Biochemist: The target is extracellular metalloproteinase 3, or possibly one domain of it, and the binder is an antibody Fv.

Target sequence: MPATDALQPPLTKAERQICKEYGGWTNFMQSMGLKPWDSDDAEEGKAILAAFAMRDKEEEDKAANNKTNSSSGSKSG

Starting Fv: VH: EVQLVESGGGLVQPGGSLRLSCAASGFSISNVYIHWVRQAPGKGLEWVASINASDGSTSYADSVKGRFTISADTSKNTAYLQMNSLRAEDTAVYYCARRSGFSYRGIMIFGAAYYWGQGTLVTVSS VL: DIQMTQSPSSLSASVGDRVTITCRASQSDDFGFAWYQQKPGKAPKLLIYSATKLRSGVPSRFSGSRSGTDFTLTISSLQPEDFATYYCQQGASPRLTFGQGTKVEIK

Predicted starting complex, target first:
């Protein structure tokens, strides 16, 4: 576990889950081409995680809406 | 320390060509979008072109389509703007800027442009 | 395409005044939305990202807000160093669309 993982800023539950999928804060930041110890890069990294979490939320909402429409649908009209 | 340094600007006649360079340091250009943004004297900011060096995808403003080509050489960590068939209205300071842009679950997501170079002046004049 | 209408194009104000600059976008997208300050002879400098978030080191007198497709930059108490041109930027695509700019002049 890289020592720079301790520099992870406060994240929401959704953001932490995405960060974990990348293997932690250092691995996430490296995957984005960002330095985990730099304050500007850390701001950018958190903003990216927030955007990914919002994207996941939108897909969840879209899937729920589509399932509701499909399950109640009738071919007669 | 993140830096972007533009070079290659100068005086050129209409119909001429120039190649601008944007040398990046402190980060890899393969993980971000590099943009060229220009500013004519006394005017606002105008986006010109973008490249994602990881997949080579490019986008251009309508005013430069067919005349300008953006490219990147990841081994030199440098982006380029090849400008052909230059016109007087292309006279501007040309900035390069770094912006986060990533594919996530099939959708592109873009951040702000945190880092800008100092600009290089292109003057197109008879 | 995202279209941006920034207003006013210029304004004059006194030190201590509250200044408000507005961008109207054709679509709303907080994450890609940013505000920049540009002083003469310098590159633009990021002030506000994700529509409302201050970049580290930016004075707290700057703030960003959104109501629908209207985005607002506010300077709560104008200082002499705030003489500059301000740009909004919306970027839901690889295109980096800017507003027309607002030149803020100190009376």
């Amino acid at each position: 576990m890289p020592a720079t993982d301790a520099l992870q800023p406060p994240l929401t539950k959704a953001e932490r889950q995405i960060c974990k999928e990348y293997g932690g804060w250092t691995n996430f930041m490296q995957s984005m081409g960002l330095k985990p110890w730099d304050s500007d890069d850390a701001e950018e990294g958190k903003a990216i995680l927030a955007a990914f979490a919002m994207r996941d939320k939108e897909e969840e909402d879209k899937a729920a809406n589509n399932k509701t429409n499909s399950s109640s649908g009738s071919k007669s009209g | 320390e993140v830096q972007l340094v533009e070079s290659g600007g100068g005086l050129v006649q209409p119909g001429g060509s120039l190649r601008l360079s944007c040398a990046a340091s402190g980060f890899s250009i393969s993980n971000v979008y590099i943009h060229w943004v220009r500013q004519a004297p006394g005017k606002g900011l105008e986006w010109v072109a973008s490249i994602n060096a990881s997949d080579g995808s490019t986008s251009y403003a309508d005013s430069v389509k067919g005349r300008f080509t953006i490219s990147a050489d990841t081994s030199k960590n440098t982006a380029y703007l090849q400008m052909n068939s230059l016109r007087a209205e292309d006279t501007a300071v040309y900035y390069c800027a770094r912006r986060s842009g990533f594919s996530y679950r099939g959708i592109m997501i873009f951040g702000a442009a945190y880092y800008w170079g100092q600009g290089t002046l292109v003057t197109v004049s008879s | 395409d995202i279209q941006m209408t920034q207003s006013p194009s210029s304004l004059s104000a006194s030190v201590g005044d509250r200044v408000t600059i507005t961008c109207r976008a054709s679509q709303s997208d907080d994450f890609g939305f940013a505000w920049y300050q540009q002083k003469p002879g310098k590159a633009p400098k990021l002030l506000i990202y994700s529509a409302t978030k201050l970049r580290s080191g930016v004075p707290s007198r700057f703030s960003g807000s959104r109501s629908g497709t209207d985005f607002t930059l506010t300077i709560s108490s104008l200082q002499p160093e705030d003489f500059a041109t301000y740009y909004c930027q919306q970027g839901a695509s690889p295109r980096l669309t800017f507003g027309q700019g607002t030149k803020v002049e100190i009376k």

Where is the site?

Structural biologist: It is mostly helical, with an acidic stretch from Asp40 to Glu44, a nonpolar face from Ala47 to Phe52, and a loop at Gly33 to Lys35. Antibody residues carry HC for heavy chain or LC for light, numbered sequentially along each chain; unprefixed residues are the target's. Every structure and binding outcome here is computed, not measured.

Biochemist: Does HC Tyr104→Thr + LC Tyr49→Glu + LC Ser56→Ala show enhanced predicted affinity over the starting design?

Structural biologist: No, diminished. HC Tyr104 in CDR-H3 lies against Phe52, Arg55 and Asp56, hydrogen-bonding to the last. Framework LC Tyr49 touches Glu43 and Ala47, and LC Ser56 in CDR-L2 has a backbone hydrogen bond with Glu43. The variant cannot be placed reliably, but losing aromatic surface and bringing an acid near Glu43 are plausible costs.

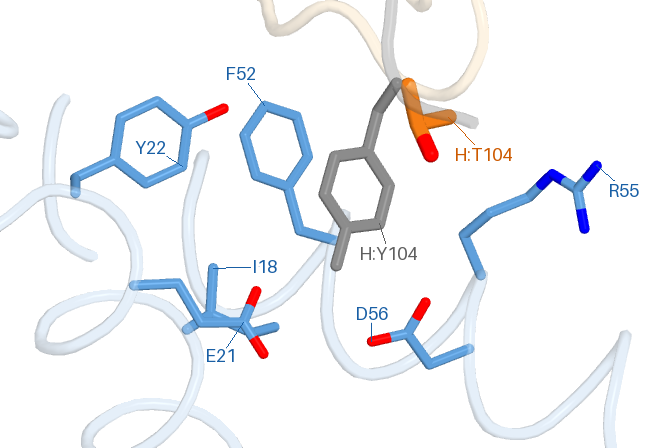
HC Tyr104→Thr overlaid on the earlier pose near Phe52, Arg55 and Asp56, with the old side chain gray, the new one orange and target residues blue. These views use one predicted model apiece and draw its polar contacts as dashes; the text counts only contacts that most of the models share.

Biochemist: Is the predicted effect of HC Gly26→Phe + LC Tyr49→Leu + LC Arg55→Asp positive, negative or null?

Structural biologist: Negative. HC Gly26 in CDR-H1 has a backbone hydrogen bond with Lys35, and LC Arg55 in CDR-L2 forms a salt bridge with Asp40. Aspartate might turn that attraction into repulsion, while leucine removes the ring beside Glu43. With no dependable pose, the causes stay entangled.

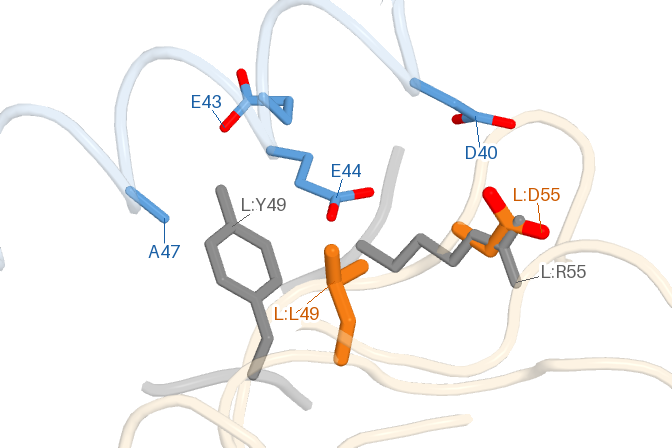
LC Tyr49→Leu + LC Arg55→Asp near Asp40, Glu43, Glu44 and Ala47.

Biochemist: Would HC Tyr104→Val + LC Phe31→Tyr be preferred over the running best?

Structural biologist: No, the starting design is predicted to bind better. LC Phe31 in CDR-L1 covers Ala47, Ile48 and Ala51, and tyrosine keeps its ring. Valine has neither the reach nor the hydroxyl of HC Tyr104, so I suspect that replacement, though the variant's placement is uncertain.

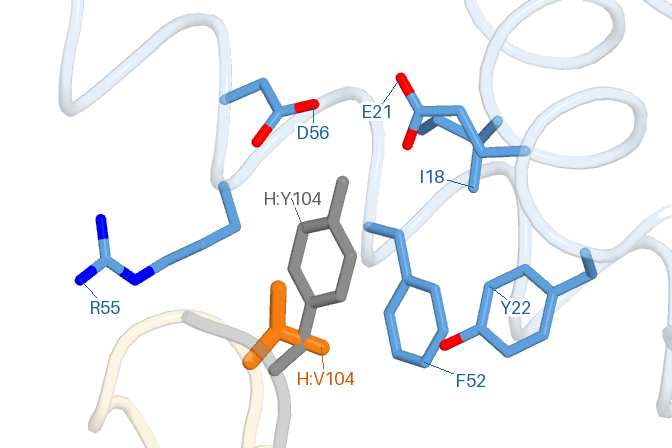
HC Tyr104→Val overlaid on the earlier pose near Phe52, Arg55 and Asp56.

Biochemist: Does HC Gly26→Asp + HC Ile107→Pro enhance predicted affinity?

Structural biologist: No, it is comparable. The aspartate rests against Lys35 in place of the backbone hydrogen bond. In CDR-H3, proline trades isoleucine's packing against Arg55 for a backbone hydrogen bond. HC Tyr104 also gains a backbone bond with Arg55, and HC Arg105 reaches Glu59. These exchanges seem to balance.

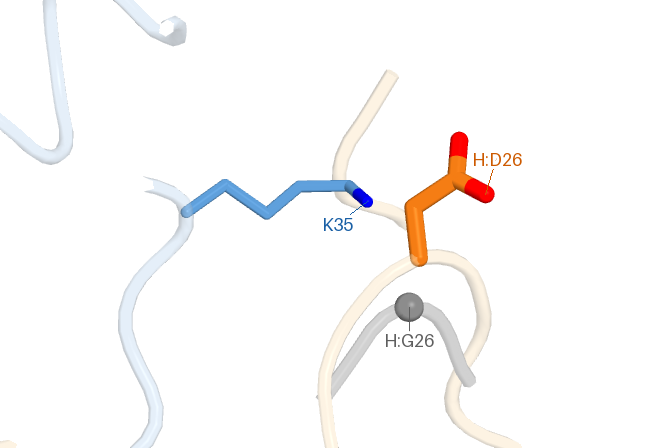
HC Gly26→Asp beside Lys35.

Biochemist: What is the modelled effect of HC Ile109→Glu + LC Ser56→Gly?

Structural biologist: Null. HC Ile109 in CDR-H3 covers Ala51 and Phe52, whereas glutamate pairs with Arg55, perhaps repaying the lost nonpolar contact. LC Gly56 keeps the bond with Glu43, which uses the binder's backbone and needs no side chain.

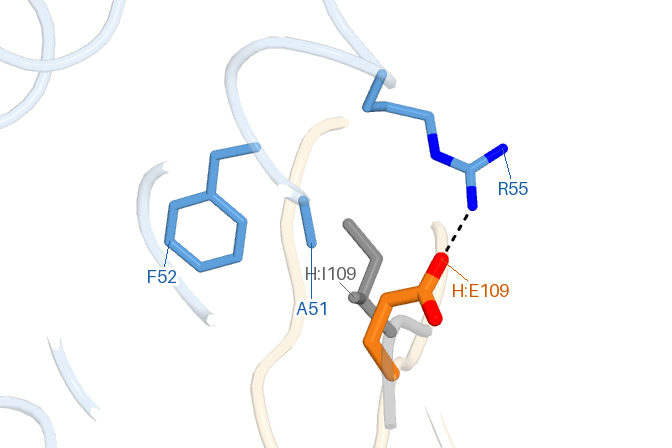
HC Ile109→Glu near Ala51, Phe52 and Arg55.

Biochemist: Would HC Ser100→Gly + LC Phe31→Leu be preferred for engaging the target?

Structural biologist: No; neither it nor the running best is predicted to bind better. Glycine removes the CDR-H3 hydroxyl that bonds to Glu44, and leucine replaces the ring over Ala47, Ile48 and Ala51. The pose is unreliable, so this is weak evidence that either is dispensable.

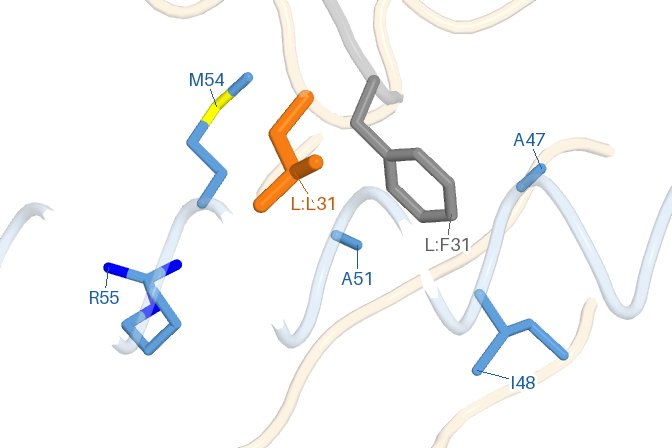
LC Phe31→Leu near Ala47, Ile48 and Ala51.

Biochemist: Does HC Tyr114→Phe show enhanced predicted affinity?

Structural biologist: No, comparable. This CDR-H3 tyrosine leans against Glu44, and phenylalanine touches both Glu43 and Glu44. The hydroxyl apparently contributes little.

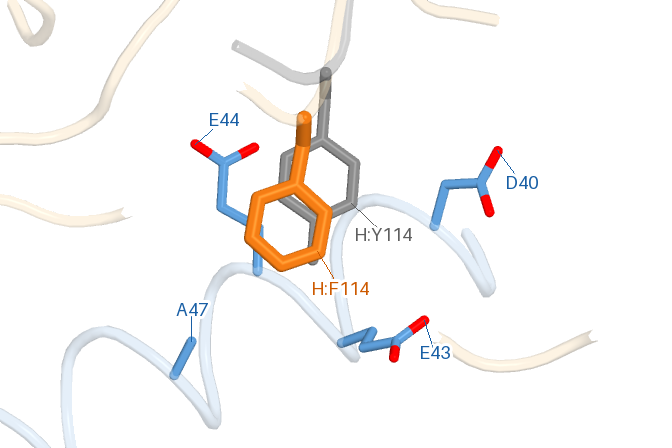
HC Tyr114→Phe near Glu43 and Glu44.

Biochemist: Is the computed effect of HC Phe27→Trp + HC Val32→Ile positive, negative or null?

Structural biologist: Null. Neither CDR-H1 position starts with a persistent target contact. Tryptophan only grazes Lys35, isoleucine finds no partner, and HC Asn31 loses touch with Gly33. The added bulk seems to land mostly outside the interface.

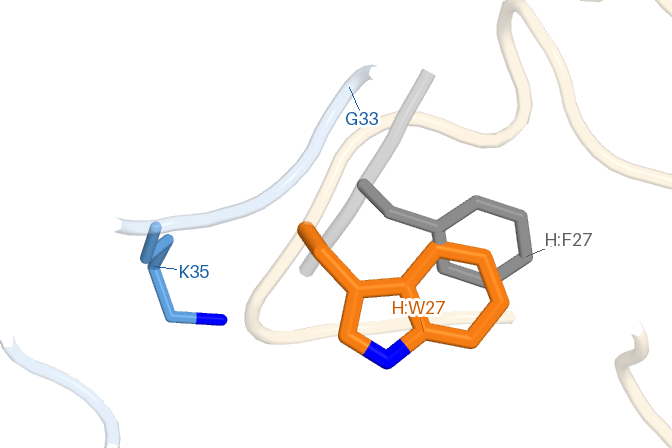
HC Phe27→Trp near Gly33 and Lys35.

Biochemist: Would HC Gly26→Phe + LC Arg55→Glu be preferred over the running best?

Structural biologist: No, the starting design is predicted to bind better, and the variant has no trustworthy pose. Again an acid replaces the partner of Asp40, and again phenylalanine replaces the glycine beside Lys35. Charge repulsion, crowding or both could be responsible.

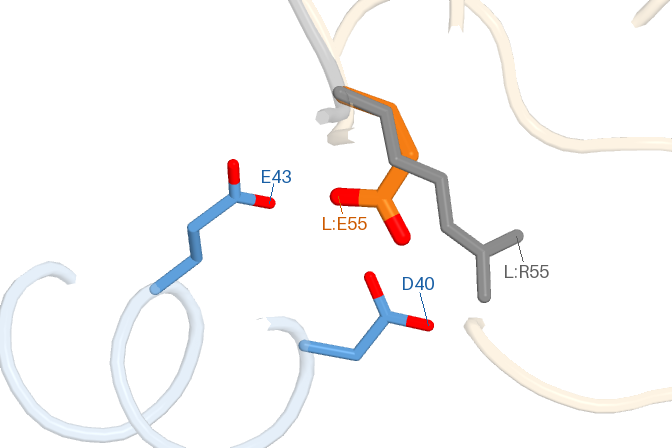
LC Arg55→Glu overlaid on the earlier pose near Asp40 and Glu43.

Biochemist: Does HC Tyr114→Trp enhance predicted affinity?

Structural biologist: Yes, greatly, and it becomes the running best. Where tyrosine touches only Glu44, tryptophan spreads across Asp40, Glu43 and Glu44, and LC Tyr49 gains a hydrogen bond to Glu43. Since phenylalanine makes no difference, the broader indole is the likely reason. Even acidic side chains offer methylene groups for a ring to cover.

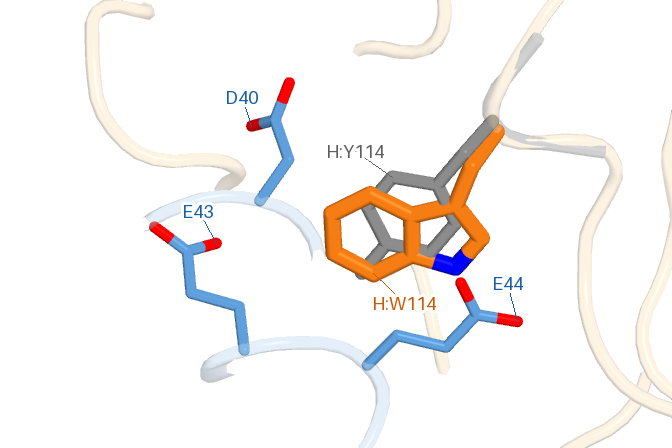
HC Tyr114→Trp near Asp40, Glu43 and Glu44.

Biochemist: What is the predicted effect of HC Gly111→Ile + LC Phe31→Tyr?

Structural biologist: Positive, and both carry forward. HC Gly111 in CDR-H3 has no lasting contact, but isoleucine reaches Glu44, Ala47 and Ile48. LC Tyr31 leaves Ala47 and Ile48 to lie along Ala51, Met54, Arg55 and Glu58, hydrogen-bonding to Glu58. HC Trp114 adds Ala47 and swaps packing against Asp40 for a bond to its backbone. Together the replacements cover more helix, which may explain the gain. The earlier setback with LC Tyr31 may therefore reflect its companion, HC Val104.

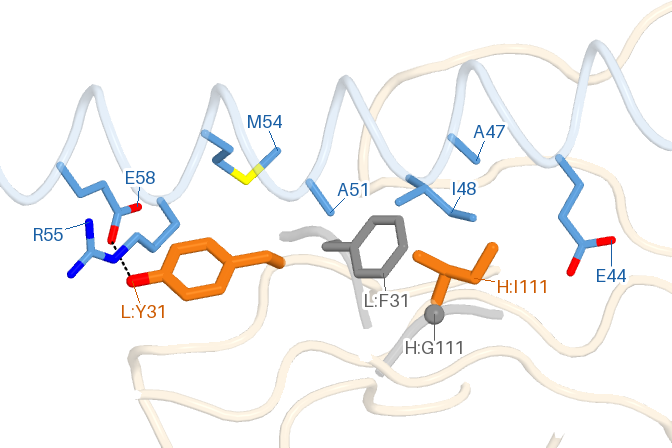
LC Phe31→Tyr + HC Gly111→Ile near Ala47, Ile48, Ala51 and Glu58, with the old binder overlaid on the new pose.

Biochemist: Would HC Ile107→Val + LC Asp29→Asn be preferred over the running best?

Structural biologist: Yes, it is predicted to bind better and takes over. Valine keeps the contact with Arg55. LC Asp29 in CDR-L1 sits near the like-charged Glu58, whereas neutral asparagine just brushes it, so relief of repulsion is plausible, though not isolated. HC Ser100 gains contact with Ile48, while HC Arg98, HC Trp114 and HC Tyr115 lose polar links to Asp40 or Asp41.

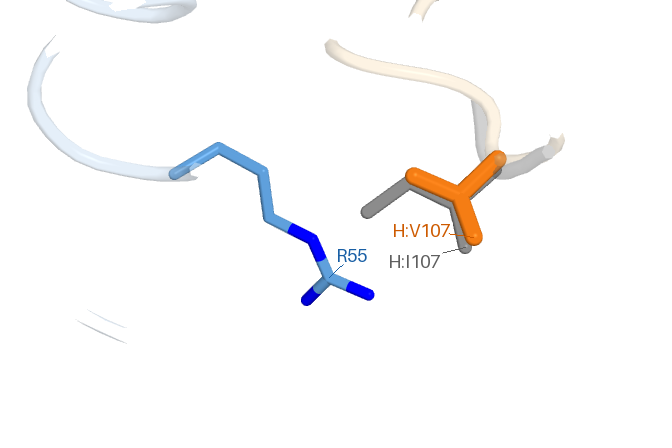
HC Ile107→Val beside Arg55.

Biochemist: Does HC Asn31→Ser + HC Ser100→His + HC Phe102→Ser show enhanced predicted affinity?

Structural biologist: Yes, enhanced, and all three are kept. Histidine gives up serine's hydrogen bond to Glu44, bonds to the Met32 backbone, and nestles among Met32, Leu34 and Ile48. Nearby in CDR-H3, HC Ser102 retains phenylalanine's contacts with Met32 and Phe52 but not Ile48. HC Ser31 only skims Met32 and Gly33, where asparagine rests against Gly33. Shrinking HC position 102 may make room for histidine, but credit belongs to the set. The salt bridge from LC Arg55 to Asp40 disappears, so it seems inessential here.

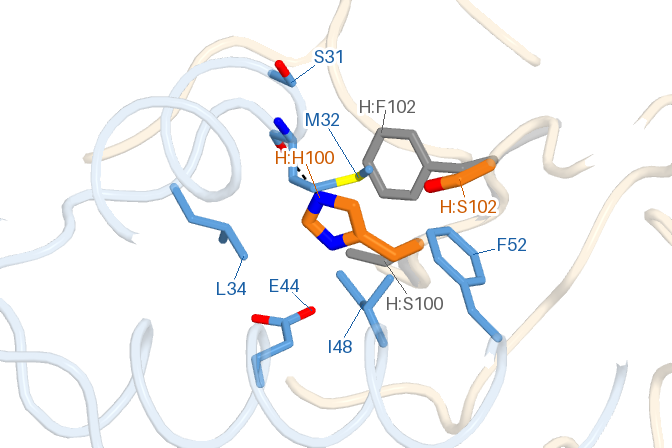
HC Ser100→His + HC Phe102→Ser near Met32, Leu34, Glu44, Ile48 and Phe52.

Biochemist: Is the modelled effect of HC Asn52→Ser + LC Asn29→Val + LC Lys53→Thr positive, negative or null?

Structural biologist: Null. HC position 52 in CDR-H2 has no stable contact either way. Valine sits more closely against Glu58, and HC Tyr104 picks up Arg55, while threonine in CDR-L2 loses lysine's faint contact with Ala50 and Met54. These shifts appear too marginal to matter.

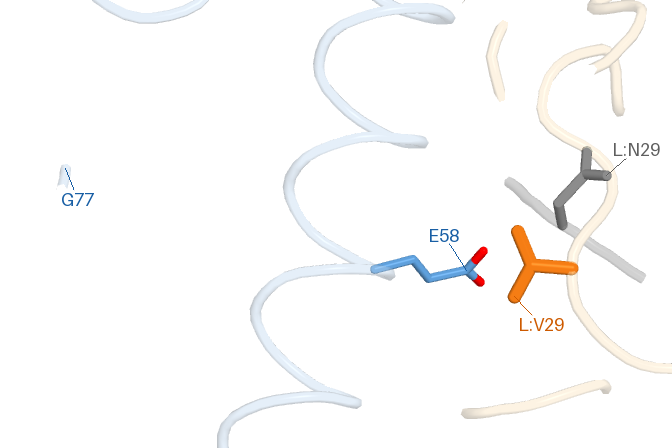
LC Asn29→Val with Glu58 and Gly77.

Biochemist: Would LC Asn29→Val + LC Gly32→Ala be preferred for engaging the target?

Structural biologist: No; the prediction favors neither it nor the running best. Valine here loses asparagine's light touch on Glu58, and LC position 32, also in CDR-L1, has no consistent partner as glycine or alanine.

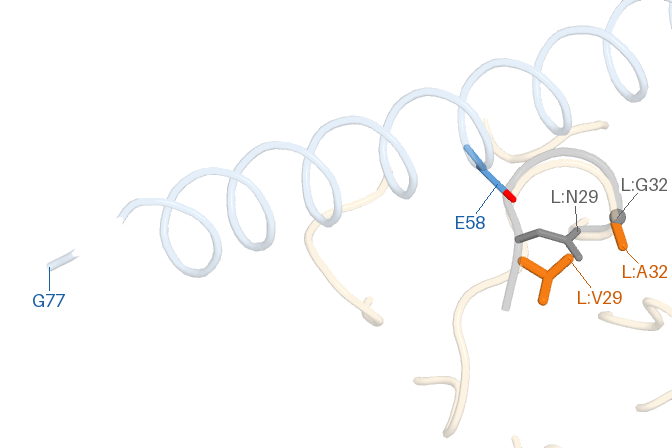
LC Asn29→Val + LC Gly32→Ala with Glu58 and Gly77.

Biochemist: Does LC Ala92→Val enhance predicted affinity?

Structural biologist: No, it is comparable. This CDR-L3 position holds no lasting contact before or after, so the extra methyl groups presumably have nothing to cover.

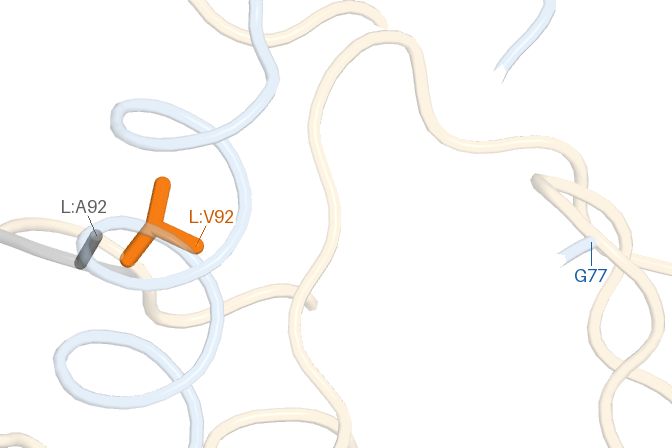
LC Ala92→Val with Gly77.

Biochemist: What is the computed effect of LC Asn29→Val + LC Lys53→Thr?

Structural biologist: Null. Valine grazes Glu58 much as asparagine does, threonine drops the faint contact with Ala50 and Met54, and HC Tyr104 again gains Arg55. The outcome is the same with or without HC Asn52→Ser, and either neutral residue seems acceptable at LC position 29.

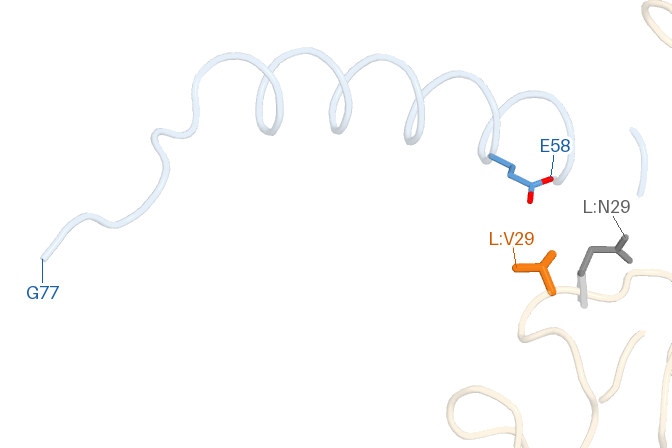
LC Asn29→Val with Glu58 and Gly77.

Biochemist: Which design is best overall?

Structural biologist: The one carrying HC Asn31→Ser + HC Ser100→His + HC Phe102→Ser + HC Ile107→Val + HC Gly111→Ile + HC Tyr114→Trp + LC Asp29→Asn + LC Phe31→Tyr. It is predicted to bind far better than the start, with a confidently modelled interface.

Final Fv: VH: EVQLVESGGGLVQPGGSLRLSCAASGFSISSVYIHWVRQAPGKGLEWVASINASDGSTSYADSVKGRFTISADTSKNTAYLQMNSLRAEDTAVYYCARRHGSSYRGVMIFIAAWYWGQGTLVTVSS VL: DIQMTQSPSSLSASVGDRVTITCRASQSNDYGFAWYQQKPGKAPKLLIYSATKLRSGVPSRFSGSRSGTDFTLTISSLQPEDFATYYCQQGASPRLTFGQGTKVEIK

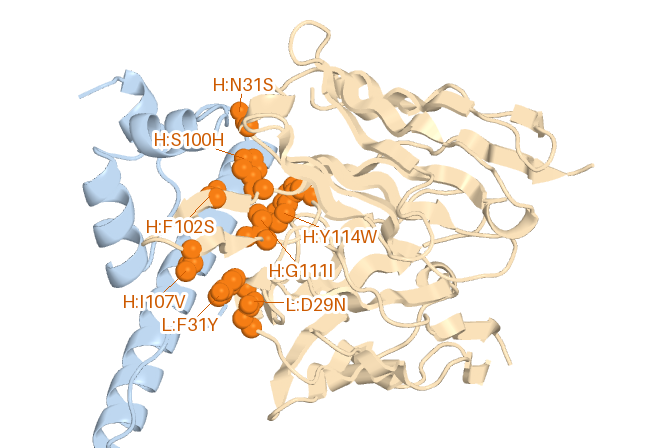
The whole final complex, with the target pale blue, the binder pale orange and side chains that differ from the start as orange spheres.

Biochemist: What does this target want from a binder?

Structural biologist: The predictions favor broad coverage of its helical face, chiefly by CDR-H3. The clearest preference is tryptophan at HC position 114, over Glu43, Glu44 and Ala47. Support from combined replacements extends to isoleucine at HC 111 against Ala47 and Ile48, tyrosine at LC 31 along Ala51 to Arg55, histidine at HC 100 with a small neighbor at HC 102 near Met32, and a neutral residue at LC 29.

The favored design also keeps aliphatic HC Val107 and HC Ile109 against Arg55, HC Tyr104 at Phe52 and Asp56, and LC Tyr49 by Glu43. Positive charges meet the acids: HC Arg98 pairs with Glu44, and HC Arg105 with Glu21 and Asp56. HC Gly26 and LC Ser56 contribute backbone hydrogen bonds.

The predictions argue against shrinking HC Tyr104, replacing LC Tyr49, or putting phenylalanine at HC 26 or an acid at LC 55, although none is tested alone. Extra bulk at positions that scarcely reach the target brings no predicted gain.